Target, the ribosomal silencing factor RsfS from Gammaproteobacteria: MQSKTLREFIIDKLDDLKGDAIVAIDVQGKSDITDCMILCTGTSTRHVSALADNLIQESRLAGIRALGTEGQKLSDWVVIDFGEVIVHVMQEESRRVYELEALWSE

Starting design, a 76-residue minibinder: MSAKERKEIVRKRRERLAKIVERVLGKEIAEALMKDPRAVPRDPKHPFPDPYRMLFIALDNQLEELEREEAEEAAQ

Computed backbone of the complex, before any changes:
């Protein structure tokens, strides 16, 4: 699956479970590690966990296997590395503290 | 794609990440994360390493899972 199609798939799955403040940031030419960063806010650790788990499960069913995941145990911030897209699902407090949008906004 | 082949893809990504961190955050932080990213605690007051730390751990988690899969493939 190409990064454009993968990005659309990921956004759909986050939206399906009512992920908040979904932002896709094109970082081609600005970052060496990925093409796109997708940020999403969950309203609780349970919501963050549900968003992340659903995305991981649905991507596997679609034949897409993440290169790595971390953060599901505490679920204040989950990262899912698909290679060409990196997804961050965070509680609002964590999202405010780390300001990932500013890190990649150039 | 076999577990062995996927492990190689993840290892190469981990190596590329280490080179990026060395350039952006310096050699000391990159070496610490390469050695044991779980030993580098998350610190909201010093957040710059944390996104990279999360990615290192994510890749290490996947390598551990793939090692188990490779063992299962060999046992079948």
């Amino acid at each position: 699956m190409q990064s454009k199609t993968l990005r659309e798939f990921i956004i759909d799955k986050l939206d399906d479970l009512k992920g908040d403040a979904i932002v896709a940031i094109d970082v081609q030419g600005k970052s060496d590690i990925t093409d796109c960063m997708i940020l999403c806010t969950g309203t609780s650790t349970r919501h963050v966990s549900a968003l992340a788990d659903n995305l991981i499960q649905e991507s596997r069913l679609a034949g897409i296997r993440a290169l790595g995941t971390e953060g599901q145990k505490l679920s204040d911030w989950v990262v899912i590395d698909f290679g060409e897209v990196i997804v961050h699902v965070m509680q609002e407090e964590s999202r405010r503290v780390y300001e990932l949008e500013a890190l990649w906004s150039e | 794609m076999s577990a062995k082949e996927r492990k190689e893809i993840v290892r190469k990504r981990r190596e590329r990440l280490a080179k990026i961190v060395e350039r952006v955050l310096g050699k000391e932080i990159a070496e610490a994360l390469m050695k044991d990213p779980r030993a580098v605690p998350r610190d909201p007051k010093h957040p710059f390493p944390d996104p990279y730390r999360m990615l290192f751990i994510a890749l290490d988690n996947q390598l551990e899972e793939l090692e188990r899969e490779e063992a299962e493939e060999a046992a079948q």

The site on RsfS spans a face of strands (including L67 to E70, W77, V79, D81 and I86), a loop from K30 to T34, and a helical patch bearing Y98, L100, L103 and W104. The binder's first helix runs beside the loop, while its third lies across the strands and reaches the patch.

None of these binders has been made or assayed, so all structures and outcomes are computed predictions. Each variant carries a mutation in the binder and is compared with its parent, the best design up to that point.

## Variant 1

Problem: What follows from changing R to H at position 13?

Solution: The mutation is predicted to be very harmful. In the first helix, R13 forms a salt bridge with target D81 and hydrogen-bonds to the backbone of target I33 and G83. Histidine, shorter and mostly uncharged, probably cannot replace these links, but the variant cannot be placed reliably on the target.

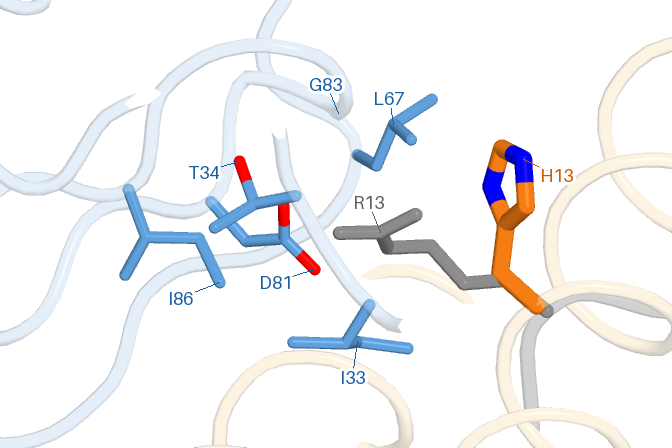
R to H at position 13, overlaid on the parent's pose, with the old side chain gray, the new one orange, and target residues including I33, D81 and G83 blue. Throughout, dashed lines are the polar contacts of just the one model drawn; only those that persist from model to model count as bonds in the text.

## Variant 2

Problem: How does Y to V at position 52 fare?

Solution: The modelled interface deteriorates sharply. Y52, in the third helix, only grazes target W104, yet with valine no dependable binding arrangement emerges. So faint a contact does not explain the loss.

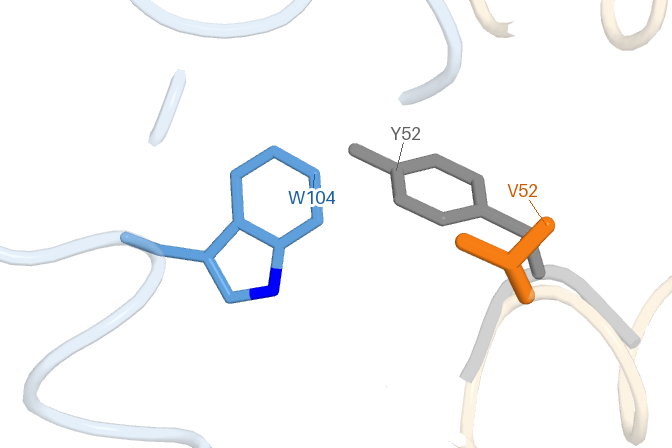
Y to V at position 52, overlaid on the parent's pose, with target W104.

## Variant 3

Problem: What does R to V at position 13 do?

Solution: It is predicted to be harmful. The binder adopts another pose, with V13 against target E70 in place of arginine's links to I33, D81 and G83. Together with the histidine result, this suggests that arginine's reach and charge help position the binder.

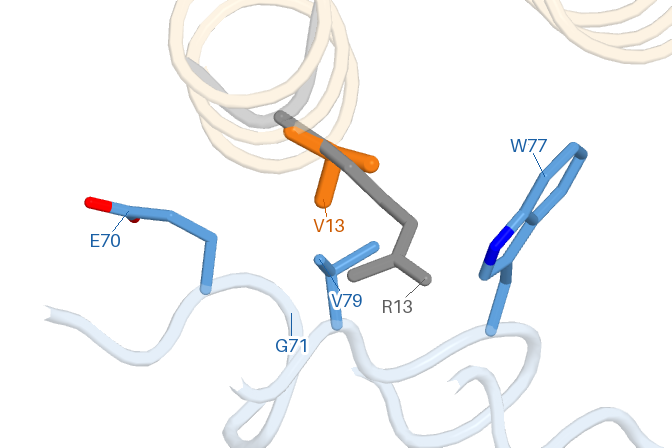
R to V at position 13, with the parent overlaid on the new pose near target E70, W77 and V79.

## Variant 4

Problem: What is the effect of I to E at position 20?

Solution: The modelled interface improves greatly. In the first helix, I20 rests against target D32 and I33. Glutamate keeps touching I33 and hydrogen-bonds to target S31 and the D32 backbone, while binder R23 gains a bond to the target's K30 backbone. These bonds apparently outweigh the negative charge of nearby D32. This variant becomes the parent.

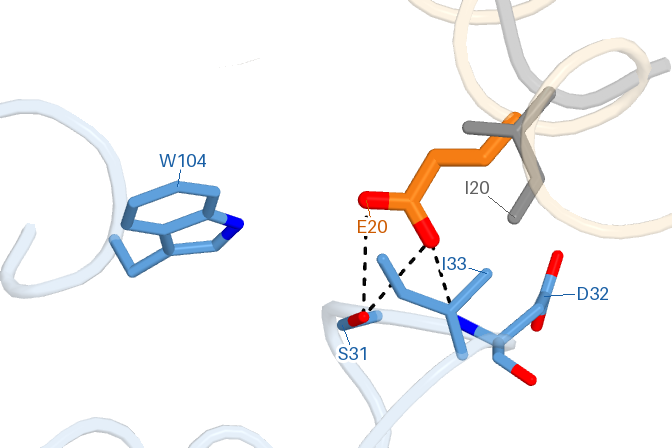
I to E at position 20, beside target S31, D32 and I33.

## Variant 5

Problem: What comes of P to M at position 51?

Solution: The mutation is predicted to be helpful. P51, early in the third helix, contacts target W77 and L100. Methionine keeps W77 and trades L100 for M37, H88, L103 and W104, so its flexible chain probably fills this largely hydrophobic patch better. Binder P44 also meets target Y98, while binder Y52 leaves W104. M51 joins E20 in the parent.

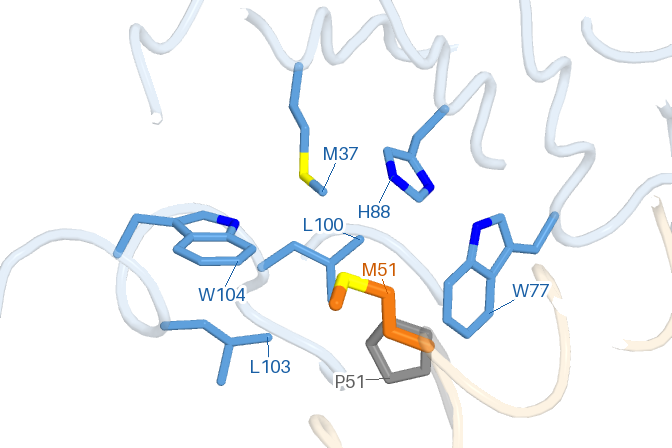
P to M at position 51, among target M37, W77, H88 and W104.

## Variant 6

Problem: How does the design respond to A to S at position 58?

Solution: The modelled interface deteriorates severely. A58, in the third helix, sits against target G68 and T69, which serine only skims. Binder R13 also loses close packing with target D81 and G83. A hydroxyl may be hard to accommodate where helix and strand approach so closely.

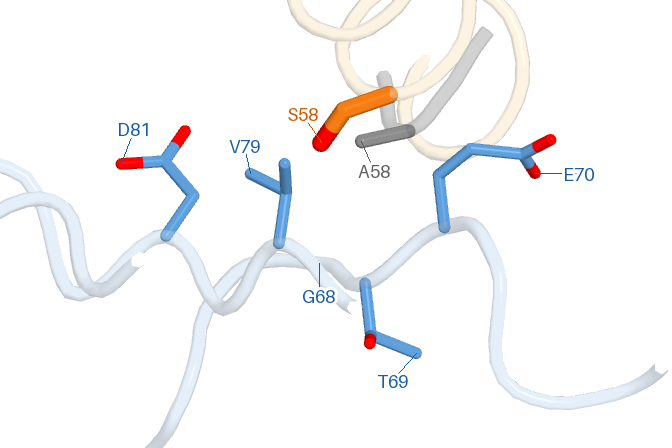
A to S at position 58, facing target G68, T69 and E70.

## Variant 7

Problem: What happens with M to K at position 54?

Solution: It is predicted to be harmless, and the parent keeps M54. This third-helix methionine lies against target E70, W77 and V79. Lysine preserves the W77 and V79 contacts, bonds to the W77 backbone and forms a salt bridge with E70. Binder N61 loses its hydrogen bond to E70, perhaps cancelling the gain.

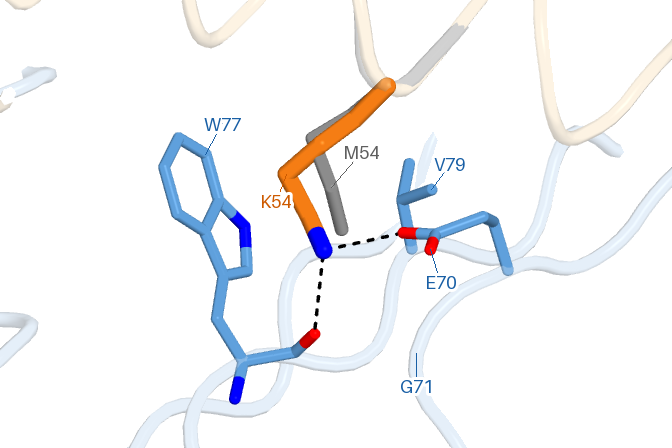
M to K at position 54, with target E70, W77 and V79.

## Variant 8

Problem: How does E to R at position 20 compare with the parent?

Solution: The modelled interface deteriorates. Arginine touches target I33 and bonds to the K30 backbone, but gives up glutamate's hydrogen bonds to S31, D32 and I33. Binder R23 loses its own bond to K30. Well-placed hydrogen bonds seem to matter more here than a charge opposite to that of D32.

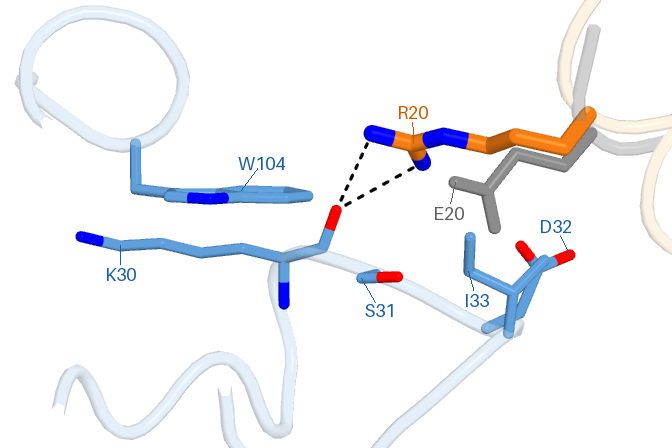
E to R at position 20, along target K30, S31, D32 and I33.

## Variant 9

Problem: What results from L to N at position 59?

Solution: The mutation is predicted to be harmful. L59, in the third helix, leans on target L67, which asparagine hardly reaches. A polar amide is probably a poor partner for that nonpolar side chain.

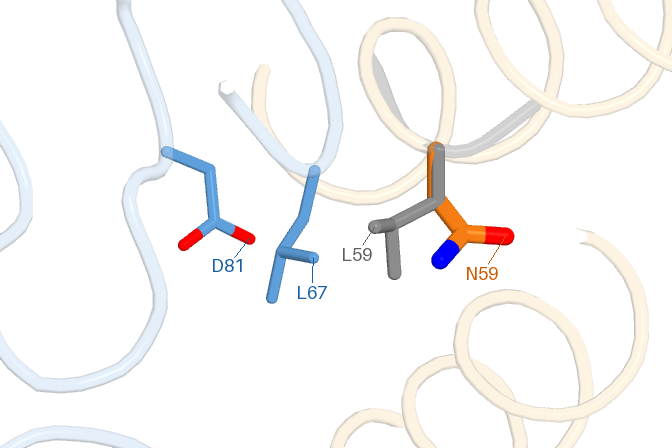
L to N at position 59, near target L67 and D81.

## Variant 10

Problem: What about L to F at position 59?

Solution: The modelled interface deteriorates. Phenylalanine meets target I33 instead of L67. Among other shifts, binder R13 loses packing with target D81, and binder E20 loses its bond to the I33 backbone. Hydrophobicity alone seems insufficient, and the ring may crowd its neighbours.

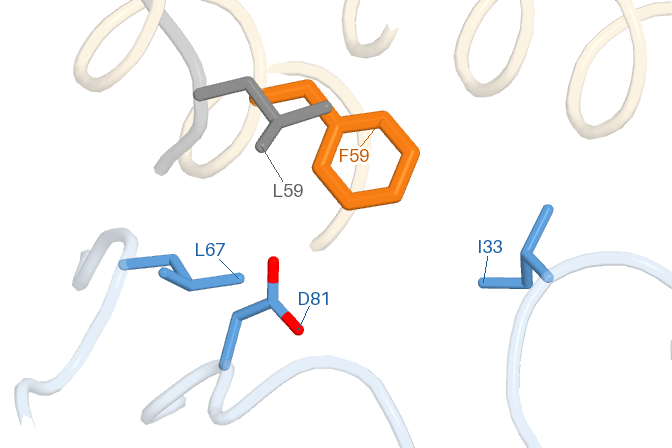
L to F at position 59, with target I33, L67 and D81.

## Variant 11

Problem: Where does R to I at position 16 lead?

Solution: The modelled interface holds steady, and the parent stands. In the first helix, R16 bonds to the backbone of target D32 and touches I33. Isoleucine rests against both, which may compensate for the missing bond. Binder L59 loses contact with target L67 at no evident cost.

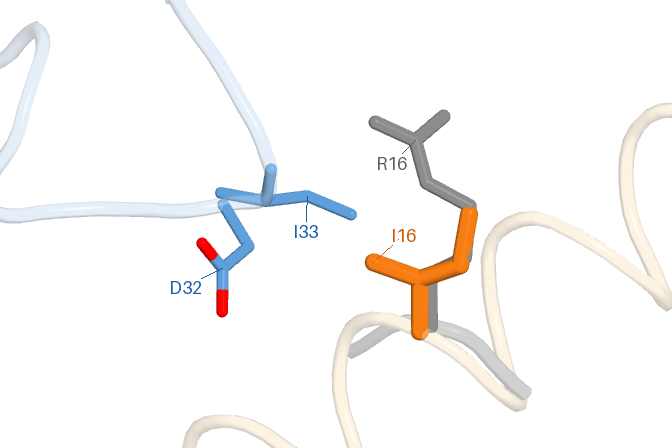
R to I at position 16, beside target D32 and I33.

## Variant 12

Problem: How does L to W at position 55 turn out?

Solution: It is predicted to be harmless and is not carried forward. L55, in the third helix, contacts target I86. Tryptophan adds I33, T34 and a hydrogen bond to D81. However, binder R13 and E20 each lose an interaction with target I33, and binder L59 leaves target L67, so gains and losses plausibly balance.

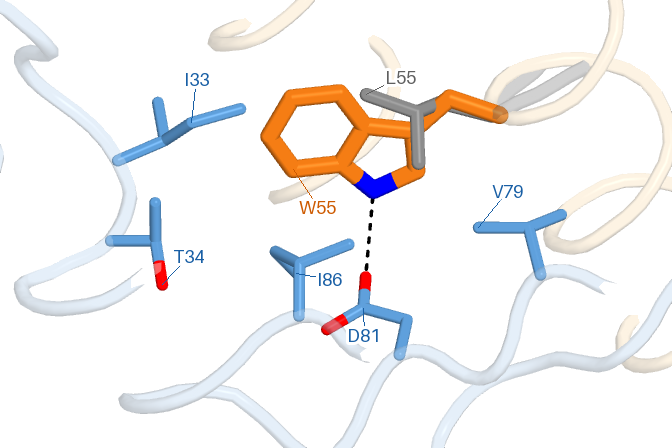
L to W at position 55, among target I33, T34, D81 and I86.

## Variant 13

Problem: What is expected of L to R at position 59?

Solution: The mutation is predicted to be very harmful. R59 abandons target L67 and forms a salt bridge with target D81, while binder R13 loses its bridge to that same residue. The new arginine appears to compete with R13, displacing a more valuable interaction.

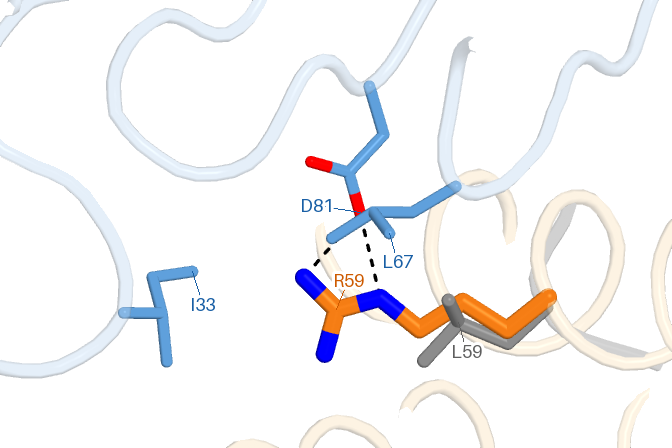
L to R at position 59, near target I33, L67 and D81.

## Variant 14

Problem: What does R to K at position 16 bring?

Solution: The predicted effect is neutral, so R16 stays. Lysine lacks arginine's bond to the target D32 backbone and only brushes D32 and I33. As with isoleucine, the result suggests that this bond is dispensable.

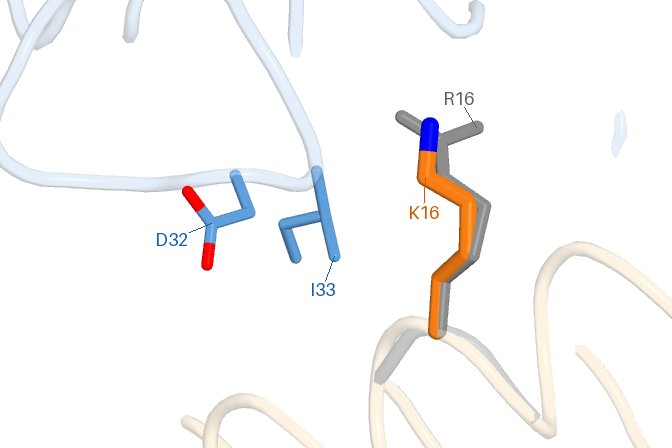
R to K at position 16, with target D32 and I33.

## Variant 15

Problem: How does Q to S at position 62 affect the design?

Solution: It is predicted to be harmless, leaving the parent in place. Q62, in the third helix, lies against target L67, whereas serine hydrogen-bonds to its backbone. Binder E65 and E69 gain salt bridges with target R65 without a net benefit, perhaps because water competes for such charges.

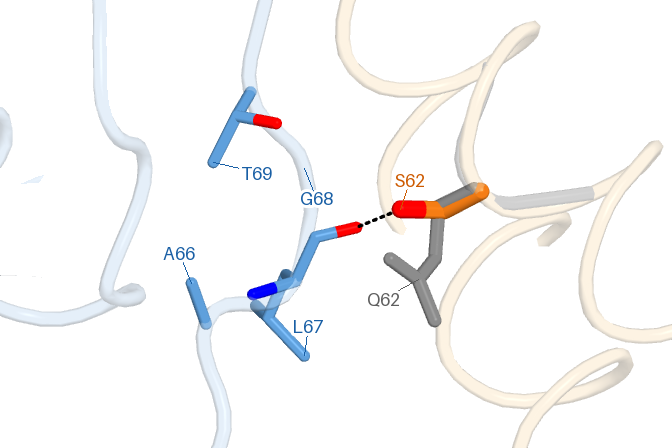
Q to S at position 62, alongside target A66, L67 and G68.

## Variant 16

Problem: What is the outcome of E to A at position 20?

Solution: The modelled interface deteriorates. Alanine has no side-chain group to replace glutamate's hydrogen bonds and scarcely meets target D32 and I33. Binder R23 also loses its bond to target K30. This supports a role for polar contacts with the loop.

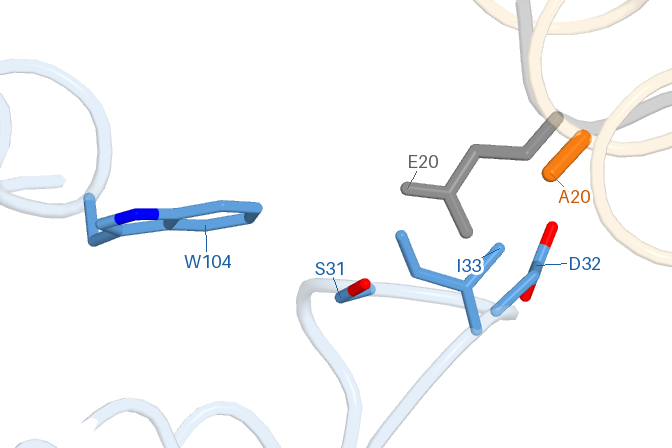
E to A at position 20, facing target S31, D32 and I33.

## Variant 17

Problem: How does N to R at position 61 fare?

Solution: It is predicted to be harmful. From the third helix, N61 hydrogen-bonds to target E70 and the T69 backbone. Arginine replaces these bonds with a salt bridge to E70. The short amide probably holds the strand more precisely than a long, mobile side chain.

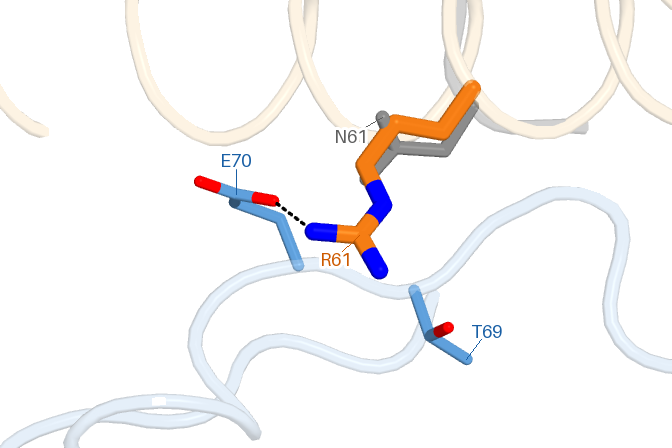
N to R at position 61, with target T69 and E70.

## Variant 18

Problem: What follows from F to L at position 48?

Solution: The modelled interface improves. At the start of the third helix, both phenylalanine and leucine contact target L103, so the contacts do not account for the gain. L48 joins E20 and M51 in the parent.

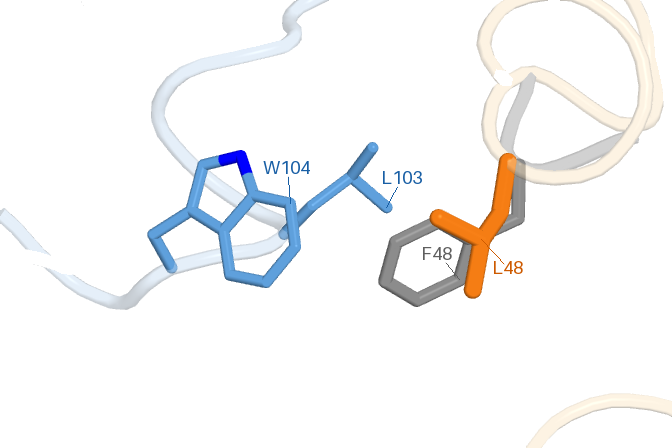
F to L at position 48, beside target L103 and W104.

## Variant 19

Problem: What happens with E to S at position 20?

Solution: The mutation is predicted to be harmless, and E20 is retained. Serine exchanges glutamate's network for a hydrogen bond to target D32, and binder R23 loses its bond to target K30. Keeping a polar link while removing the repulsion with D32 may make up the difference.

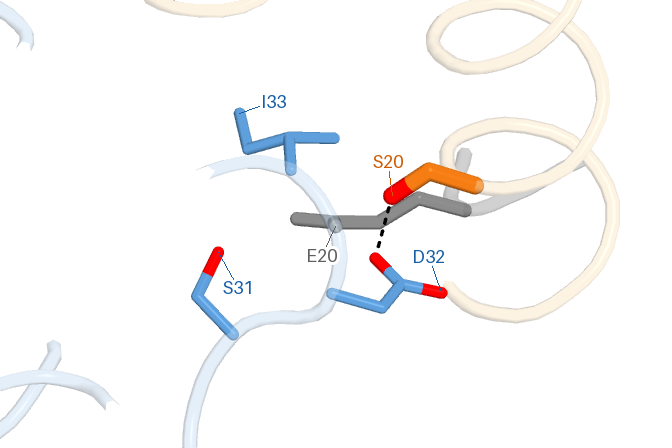
E to S at position 20, near target S31, D32 and I33.

## What RsfS wants from a binder

The best design overall: MSAKERKEIVRKRRERLAKEVERVLGKEIAEALMKDPRAVPRDPKHPLPDMYRMLFIALDNQLEELEREEAEEAAQ

It combines I to E at position 20, F to L at position 48 and P to M at position 51. Its interface is confidently modelled and predicted to be far better than the starting one.

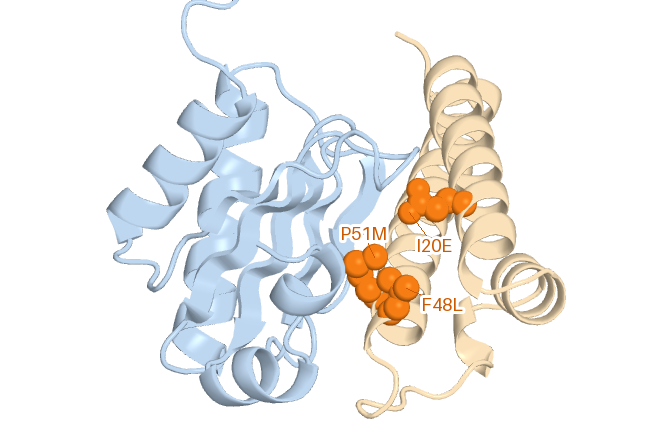
The final complex, with the target pale blue, the binder pale orange and the side chains that differ from the start as orange spheres.

Along the target's loop, the predictions favor arginine at binder position 13, linking target D81 to the I33 and G83 backbones. Position 20 suits glutamate or serine, which can hydrogen-bond around target S31 and D32. At the helical patch, they favor flexible or branched nonpolar side chains: methionine at 51, against target W77 and W104, and leucine at 48, against target L103. Tyrosine is strongly preferred to valine at 52, for unclear reasons.

Across the strands, the predictions favor a small alanine at 58 over target G68 and T69, leucine at 59 beside target L67, and asparagine at 61 bonding to target T69 and E70. Binder positions 16, 54, 55 and 62 tolerate the mutations tried. The predictions argue against replacing R13, introducing a rival for its salt bridge, placing polar or aromatic side chains at 59, adding a hydroxyl at 58, or trading the hydrogen bonds at 20 and 61 for a positive charge.